# Side-chain swaps in a minibinder for an XRE-family regulator

The target was a DNA-binding transcriptional regulator with an XRE-family helix-turn-helix domain, from Microbacterium sp. RURRCA19A.

Target sequence: MPSLVRQSDPMNVDEGEHALRRKRVASSIGIFIRETREEKGLSQDSVARISGLSTHAYGCLERGVSPSGRDANPTIDTLLRVSEALEIDLYAIWRIGIRGWQRYSPR

Starting binder sequence: SAELQRRLRESARRFIDPELSEAEQAEAAREFAATALELASEDARAQGGEPDPEDVFEALYPQVPDDLGDMFERAFREVVRAMAA

Predicted complex (target, then binder):
């Protein structure tokens, strides 16, 4: 259970689409964070330092990957710290994720 | 709204604060979920639609610490149930 995931669906189809959406969401969040930082004239090193992340880990976040090469999955604490460092609302980041999870299947 | 944005940050911080009691964290989890859903509703209405609570859950749940996952899921379900009058 995550029972909000479709447990009764045929095998592999929903899992594949879920994984694709997760990858898309991670990328979209990373792009948003990078563009916000650039708009404010901040370096990666500066935001990483304020957020308590290594510059490498922060750079991975902007690229939508974890330091181990998987899709980025920042914790709530990381997002609180990054949003504070960028001086943006926490929801601004989650808006990107919510929109990325929205379904496009029905036309 | 600025009020909801502030409440979101504050409730999120309390929800994950290991110094709070489980009851305090659970209350914060419910406020966090409710506030996130209300912000999602504002955003969706501005776009001419309604939020799907599943999309909100999928965006938030992976970012919840593992040991708080069950607490968050219960809080989120309670809030969604309460909103579905």
């Amino acid at each position: 259970m995550p029972s909000l995931v479709r447990q009764s669906d045929p095998m592999n189809v929903d899992e594949g689409e879920h994984a694709l959406r997760r990858k898309r969401v991670a990328s979209s969040i990373g792009i948003f964070i990078r563009e916000t930082r650039e708009e404010k004239g901040l370096s990666q090193d500066s935001v990483a330092r304020i957020s308590g992340l290594s510059t490498h880990a922060y750079g991975c976040l902007e690229r939508g990957v974890s330091p181990s090469g998987r899709d980025a999955n920042p914790t709530i604490d990381t997002l609180l710290r990054v949003s504070e460092a960028l001086e943006i609302d926490l929801y601004a980041i989650w808006r990107i994720g919510i929109r990325g999870w929205q379904r496009y299947s029905p036309r | 709204s600025a009020e909801l944005q502030r409440r979101l940050r504050e409730s999120a911080r309390r929800f994950i604060d290991p110094e709070l009691s489980e009851a305090e964290q659970a209350e914060a989890a419910r406020e966090f979920a409710a506030t996130a859903l209300e912000l999602a509703s504002e955003d969706a209405r501005a776009q001419g639609g309604e939020p799907d609570p599943e999309d909100v859950f999928e965006a938030l749940y992976p970012q919840v610490p593992d040991d708080l996952g069950d607490m968050f899921e219960r809080a989120f379900r309670e809030v969604v149930r309460a909103m579905a009058a």

All structures and outcomes described here were computed predictions, not experimental measurements.

## 1. p.Gln63Ser

Following p.Gln63Ser, in the binder's third helix, predicted binding to the target was enhanced. Glutamine had rested against target Pro74, Thr75 and Leu79. Serine gave up Leu79, but hydrogen-bonded to the backbone of Pro74 and fitted against target Thr75, Ile76 and Trp94. The main-chain hydrogen bond to Ile76 and the hydrogen bond to Trp94 both survived, and binder Ala40 gained a backbone hydrogen bond to target Tyr91. A short hydroxyl side chain probably suited this close approach to the target's loop better than a long amide. This variant became the working design.

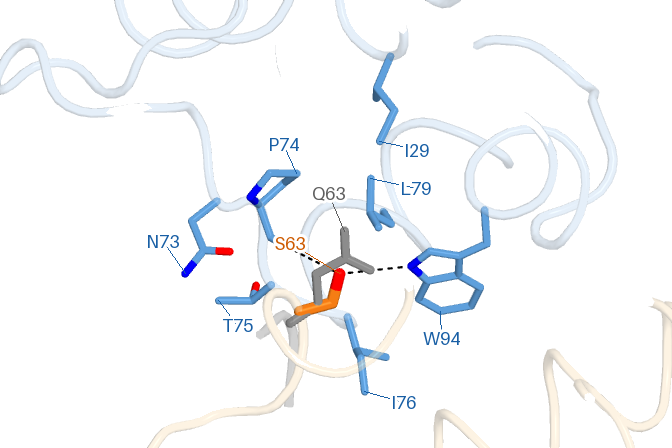
The p.Gln63Ser swap near target Pro74, Thr75, Ile76, Leu79 and Trp94, with the old side chain gray, the new one orange and target residues blue. In every panel, a dashed line is a polar contact in that particular model; the discussion ignores those that don't recur across predictions.

## 2. p.Leu60Pro

The complex between the target and the p.Leu60Pro variant was predicted to hold far less tightly than that of the working design. Leucine, in the third helix, had lain against target Trp94. In the altered pose, proline met target Arg22, Val25 and Trp101 instead, while its binder neighbors lost their hydrogen bonds to target His18 and Asn73 and their contact with target Gly97. Proline lacks the amide hydrogen needed within a helix, so it plausibly distorted this whole binding segment. Leucine was retained.

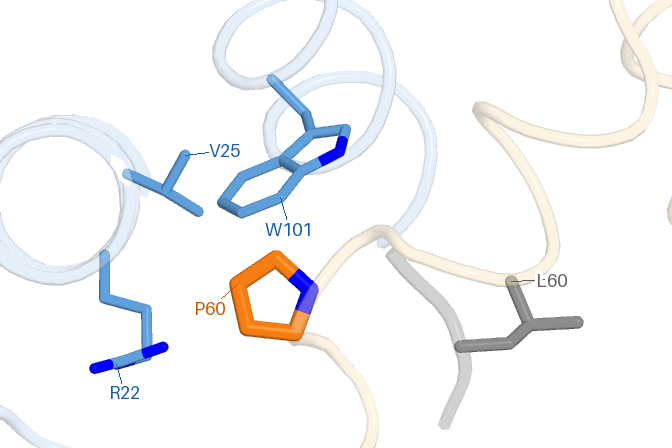
The p.Leu60Pro swap, with the old binder laid onto the new pose, near target Arg22, Val25 and Trp101.

## 3. p.Arg77Met

The prediction for p.Arg77Met was affinity-neutral. Neither the charged nor the nonpolar side chain made a lasting target contact from this fourth-helix position, which probably explained the indifference. Elsewhere, binder Asp43 exchanged its salt bridge with target Arg99 for a hydrogen bond and packing with target Tyr91. The swap was not kept.

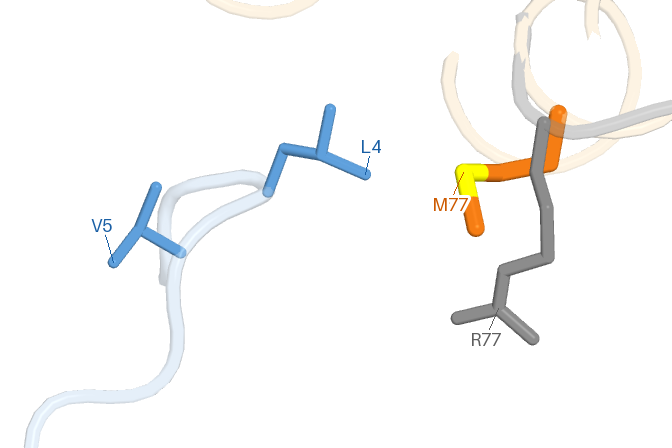
The p.Arg77Met swap with target Leu4 and Val5.

## 4. p.Glu58Gln

Following p.Glu58Gln, modelled binding was essentially unaltered. The neutral amide preserved this third-helix residue's hydrogen bond to target His18 and its packing against target Trp101, though not the backbone hydrogen bond to Trp101. Binder Asp43 gained a salt bridge with target Arg95. The negative charge at position 58 appeared dispensable, but the working design kept its glutamate.

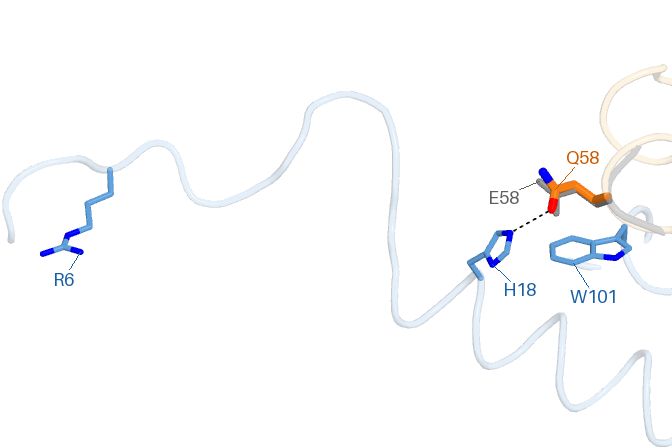
The p.Glu58Gln swap with target Arg6, His18 and Trp101.

## 5. p.Leu60Phe

The p.Leu60Phe variant was predicted to bind about as tightly as the working design. Phenylalanine maintained leucine's contact with target Trp94 and also reached target Tyr91. Meanwhile, binder Arg9 came away from target Leu80, and binder Asp43 traded target Arg99 for polar bonds to Tyr91 and Arg95. Given the proline result, the site seemed to accept hydrophobic residues compatible with a helix, without rewarding extra bulk. Leucine stayed.

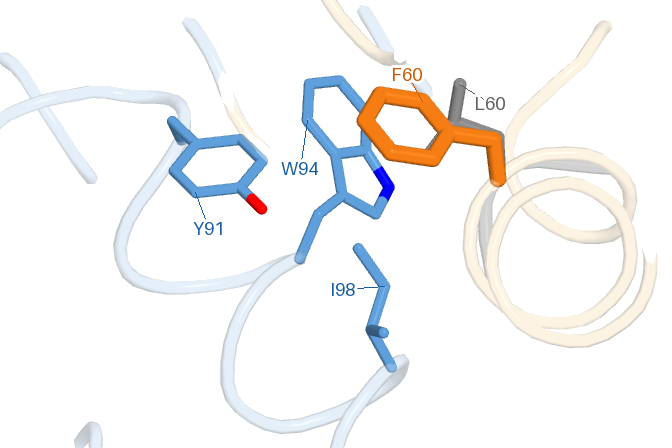
The p.Leu60Phe swap with target Tyr91, Trp94 and Ile98.

## 6. p.Tyr61Phe

The p.Tyr61Phe swap was computed to be affinity-neutral. It removed a hydroxyl from a third-helix ring that had no persistent contact with the target in either form. Among the surrounding shifts, binder Asp55 gained a hydrogen bond to target Gln102, while binder Glu58 lost its bond to target His18. These changes may have been minor or may have offset each other. The swap was set aside.

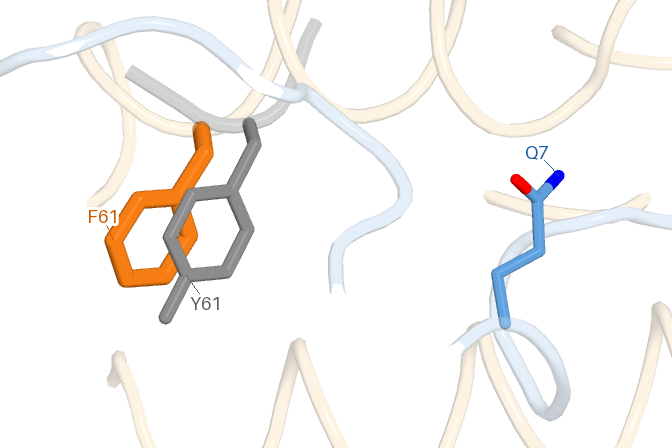
The p.Tyr61Phe swap with target Gln7.

## 7. p.Val80Ser

After p.Val80Ser, predicted binding remained much the same. Valine, in the fourth helix, had only grazed target Met1, and the smaller, polar serine found no regular partner. So faint a contact with the end of the target chain had probably contributed little. The working design was unchanged.

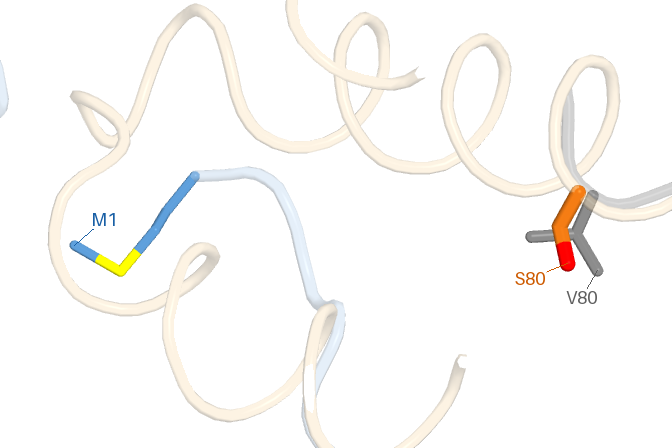
The p.Val80Ser swap with target Met1.

## 8. p.Val56Trp

The modelled complex with the p.Val56Trp variant was about as tight as that of the working design. From the third helix, valine had touched target Ile98, whereas the large indole also spanned target Tyr91 and Trp94. Binder Leu39 and Asp43 gained hydrogen bonds to Tyr91, but binder Leu8 lost contact with Trp94, and Asp43 parted from target Arg95 and Arg99. The added bulk apparently redistributed contacts without a net benefit, and it was not carried forward.

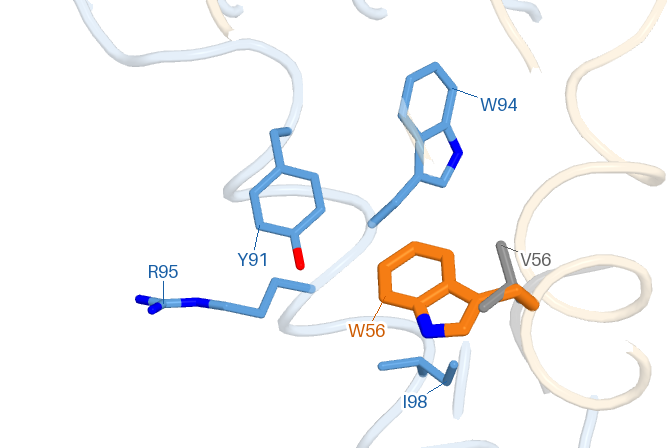
The p.Val56Trp swap with target Tyr91, Trp94, Arg95 and Ile98.

## 9. p.Glu54Val

For p.Glu54Val, the expected effect on affinity was neutral. Glutamate, in the third helix, had brushed target Ser3, and valine leaned on target Arg6 instead. Both partners lay near the target's amino terminus, outside the main binding site, where a small nonpolar contact seemed to count for little. Glutamate was retained.

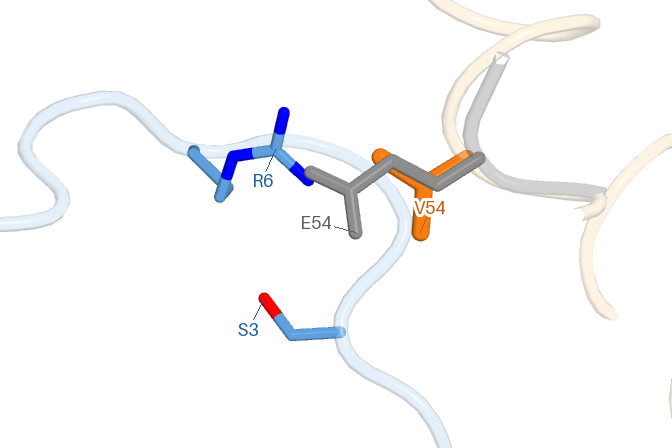
The p.Glu54Val swap with target Ser3 and Arg6.

## 10. p.Gln5Asn

Following p.Gln5Asn, computed binding was effectively unaltered. The shorter amide, in the first helix, still lay against target Asp89 and now hydrogen-bonded to it. Polar groups must give up bonds to water in order to pair, which may have left little net gain. The swap was not adopted.

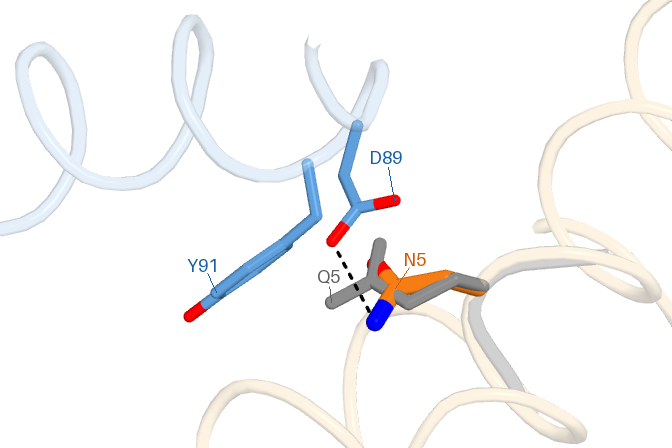
The p.Gln5Asn swap with target Asp89 and Tyr91.

## 11. p.Leu39Ile

The p.Leu39Ile variant was expected to hold the target about as tightly as the working design did. Both isomers rested on target Tyr91 from the second helix. With isoleucine, binder Ala40 lost its backbone hydrogen bond to Tyr91, binder Val56 left target Ile98, and binder Asp43 moved its salt bridge from target Arg99 to Arg95. Keeping a nonpolar side chain against the tyrosine may have mattered more than its branching. Leucine remained.

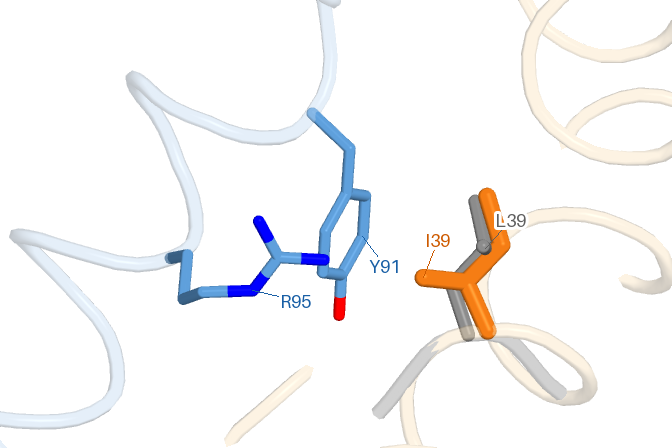
The p.Leu39Ile swap with target Tyr91 and Arg95.

## 12. p.Glu73Thr

The prediction classed p.Glu73Thr as affinity-neutral. This fourth-helix glutamate had made only glancing contact with target Val5, and threonine made none that lasted. With no salt bridge or hydrogen bond to the target at stake, removing the charge presumably cost little. The working design stood.

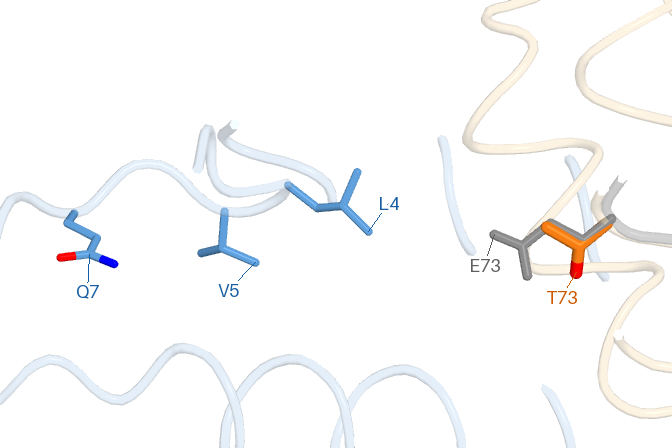
The p.Glu73Thr swap with target Leu4, Val5 and Gln7.

## 13. p.Glu58Lys

After p.Glu58Lys, predicted binding was about the same. Lysine lost glutamate's hydrogen bonds to target His18 and Trp101 and brought a positive charge close to target Arg21, although it still lay against Trp101. Tolerance of even a charge reversal suggested that polar interactions here contributed little. The swap was dropped.

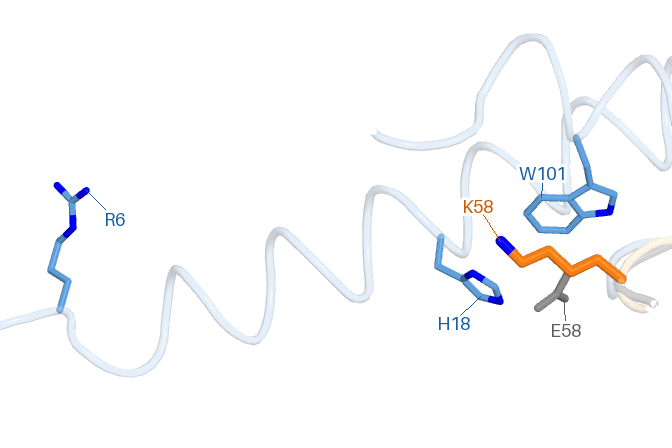
The p.Glu58Lys swap with target Arg6, His18 and Trp101.

## 14. p.Arg77Leu

The complex with the p.Arg77Leu variant was computed to be about as tight as that of the working design. Unlike arginine or methionine at this position, leucine settled against target Leu4, and binder Asp43 added a salt bridge to target Arg95. As at binder position 54, a new contact with the target's amino-terminal segment brought no evident benefit. Arginine was kept.

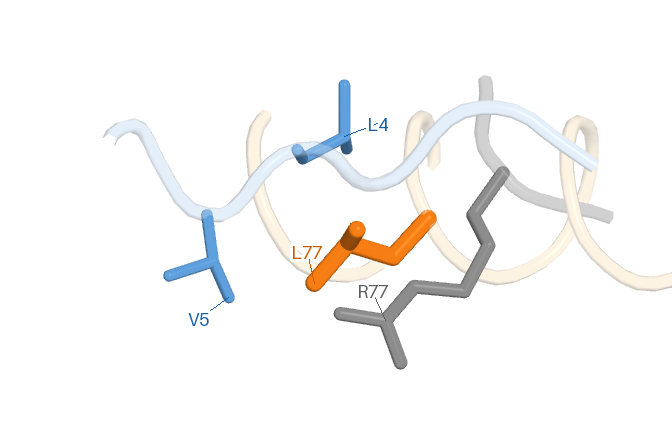
The p.Arg77Leu swap with target Leu4 and Val5.

## 15. p.Glu58Asp

The modelled effect of p.Glu58Asp was affinity-neutral. Aspartate kept the charge but, being shorter, only skimmed target His18 and no longer engaged target Trp101. Binder Asp55 also lost its packing against target Gln102, and binder Asp43 again switched polar partners. Even the contact between position 58 and Trp101 therefore seemed optional. The swap was not taken up.

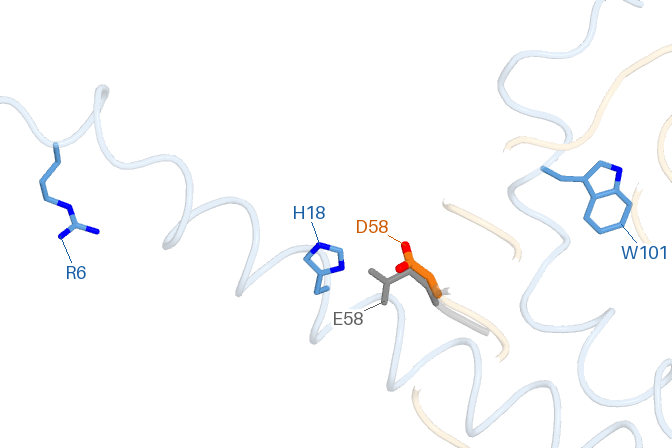
The p.Glu58Asp swap with target Arg6, His18 and Trp101.

## 16. p.Glu58Asn

Following p.Glu58Asn, expected binding was essentially unchanged. Asparagine retained the packing and backbone hydrogen bond with target Trp101 but lost the bond to target His18. Acidic, neutral and basic residues had now fared alike here, consistent with a permissive site at the interface rim. Glutamate remained in the working design.

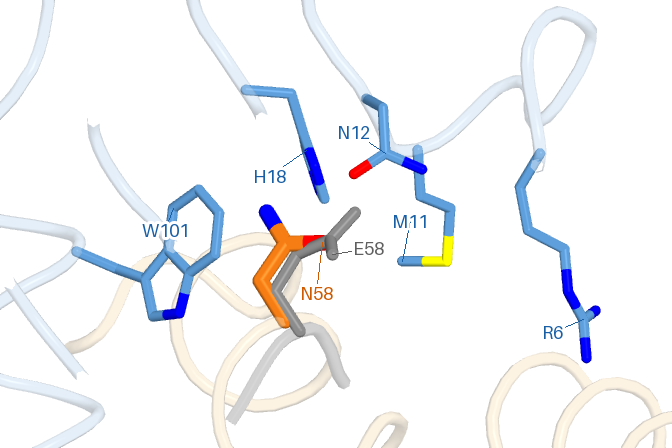
The p.Glu58Asn swap with target Arg6, Met11, Asn12, His18 and Trp101.

## 17. p.Ala59Val

The p.Ala59Val variant was predicted to bind more tightly than the working design. Alanine, in the third helix, had sat against target Gly97 and Ile98. Valine kept those contacts and extended to target Val25 and Trp101. Glycine leaves a hollow on a helix surface, and valine's extra methyl groups probably filled this nonpolar recess more completely. Binder Asp55 also gained hydrogen bonds to target Trp101 and Gln102, while binder Ser63 lost its hydrogen bond and packing with target Trp94. The swap joined p.Gln63Ser in the working design.

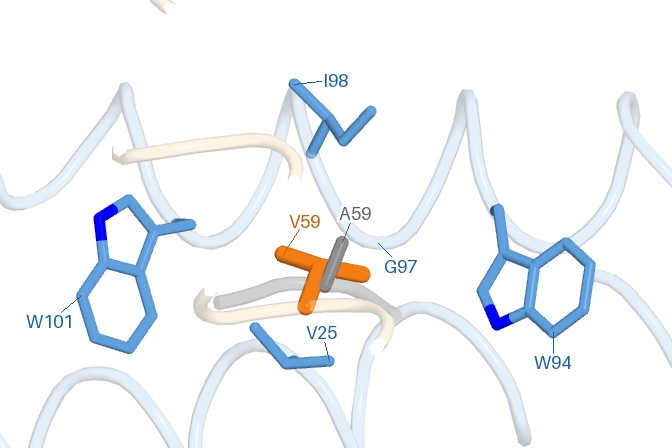
The p.Ala59Val swap with target Val25, Trp94, Gly97, Ile98 and Trp101.

## 18. p.Asp43Tyr

Against the updated working design, p.Asp43Tyr was predicted to be affinity-neutral. Tyrosine, in the second helix, stayed against target Arg95 and added contact with target Tyr91, but forfeited the salt bridge to target Arg99. Binder Ser63 regained its interactions with target Trp94. The same salt bridge had vanished without penalty in several earlier designs, suggesting that it was no essential anchor. Aspartate was retained.

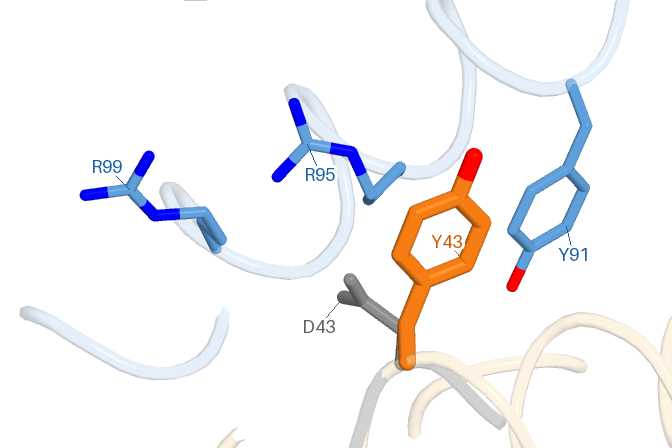
The p.Asp43Tyr swap with target Tyr91, Arg95 and Arg99.

## The final design and the target's preferences

The best design overall combined p.Gln63Ser and p.Ala59Val. It was predicted to bind far better than the starting binder, and its interface was modelled with confidence.

Final binder sequence: SAELQRRLRESARRFIDPELSEAEQAEAAREFAATALELASEDARAQGGEPDPEDVFEVLYPSVPDDLGDMFERAFREVVRAMAA

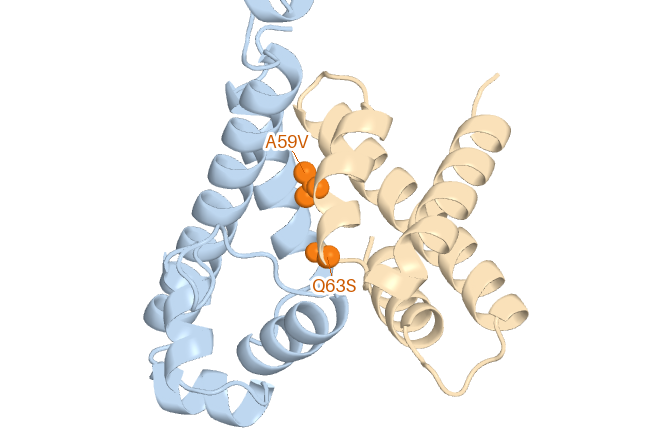
The final complex, with the target pale blue, the binder pale orange and the changed side chains, Val59 and Ser63, as orange spheres.

The predictions favored a largely hydrophobic interface. Binder Leu8, Phe32, Leu39, Val56 and Leu60 covered the target patch formed by Leu90, Tyr91, Trp94 and Ile98, while binder Ala12, Phe15 and Ile16 covered target Ile76 and Leu80. Of these binder positions, only 39, 56 and 60 were varied, so the roles of the others were inferred from contacts alone.

The predicted gains came from close fit along the third helix: a small hydrogen-bond donor at binder position 63, against the target's backbone at Pro74, and a compact, branched nonpolar residue at position 59, over target Gly97. Binder position 58 accepted every polar residue tried, and position 43 did not need its charge. Larger aromatics at 56 or 60, and new contacts with the target's amino-terminal segment, offered no advantage. The clear thing to avoid was proline at position 60. Above all, the predictions favored an undistorted third helix presenting valine at 59, leucine or a similar hydrophobic residue at 60, and serine at 63.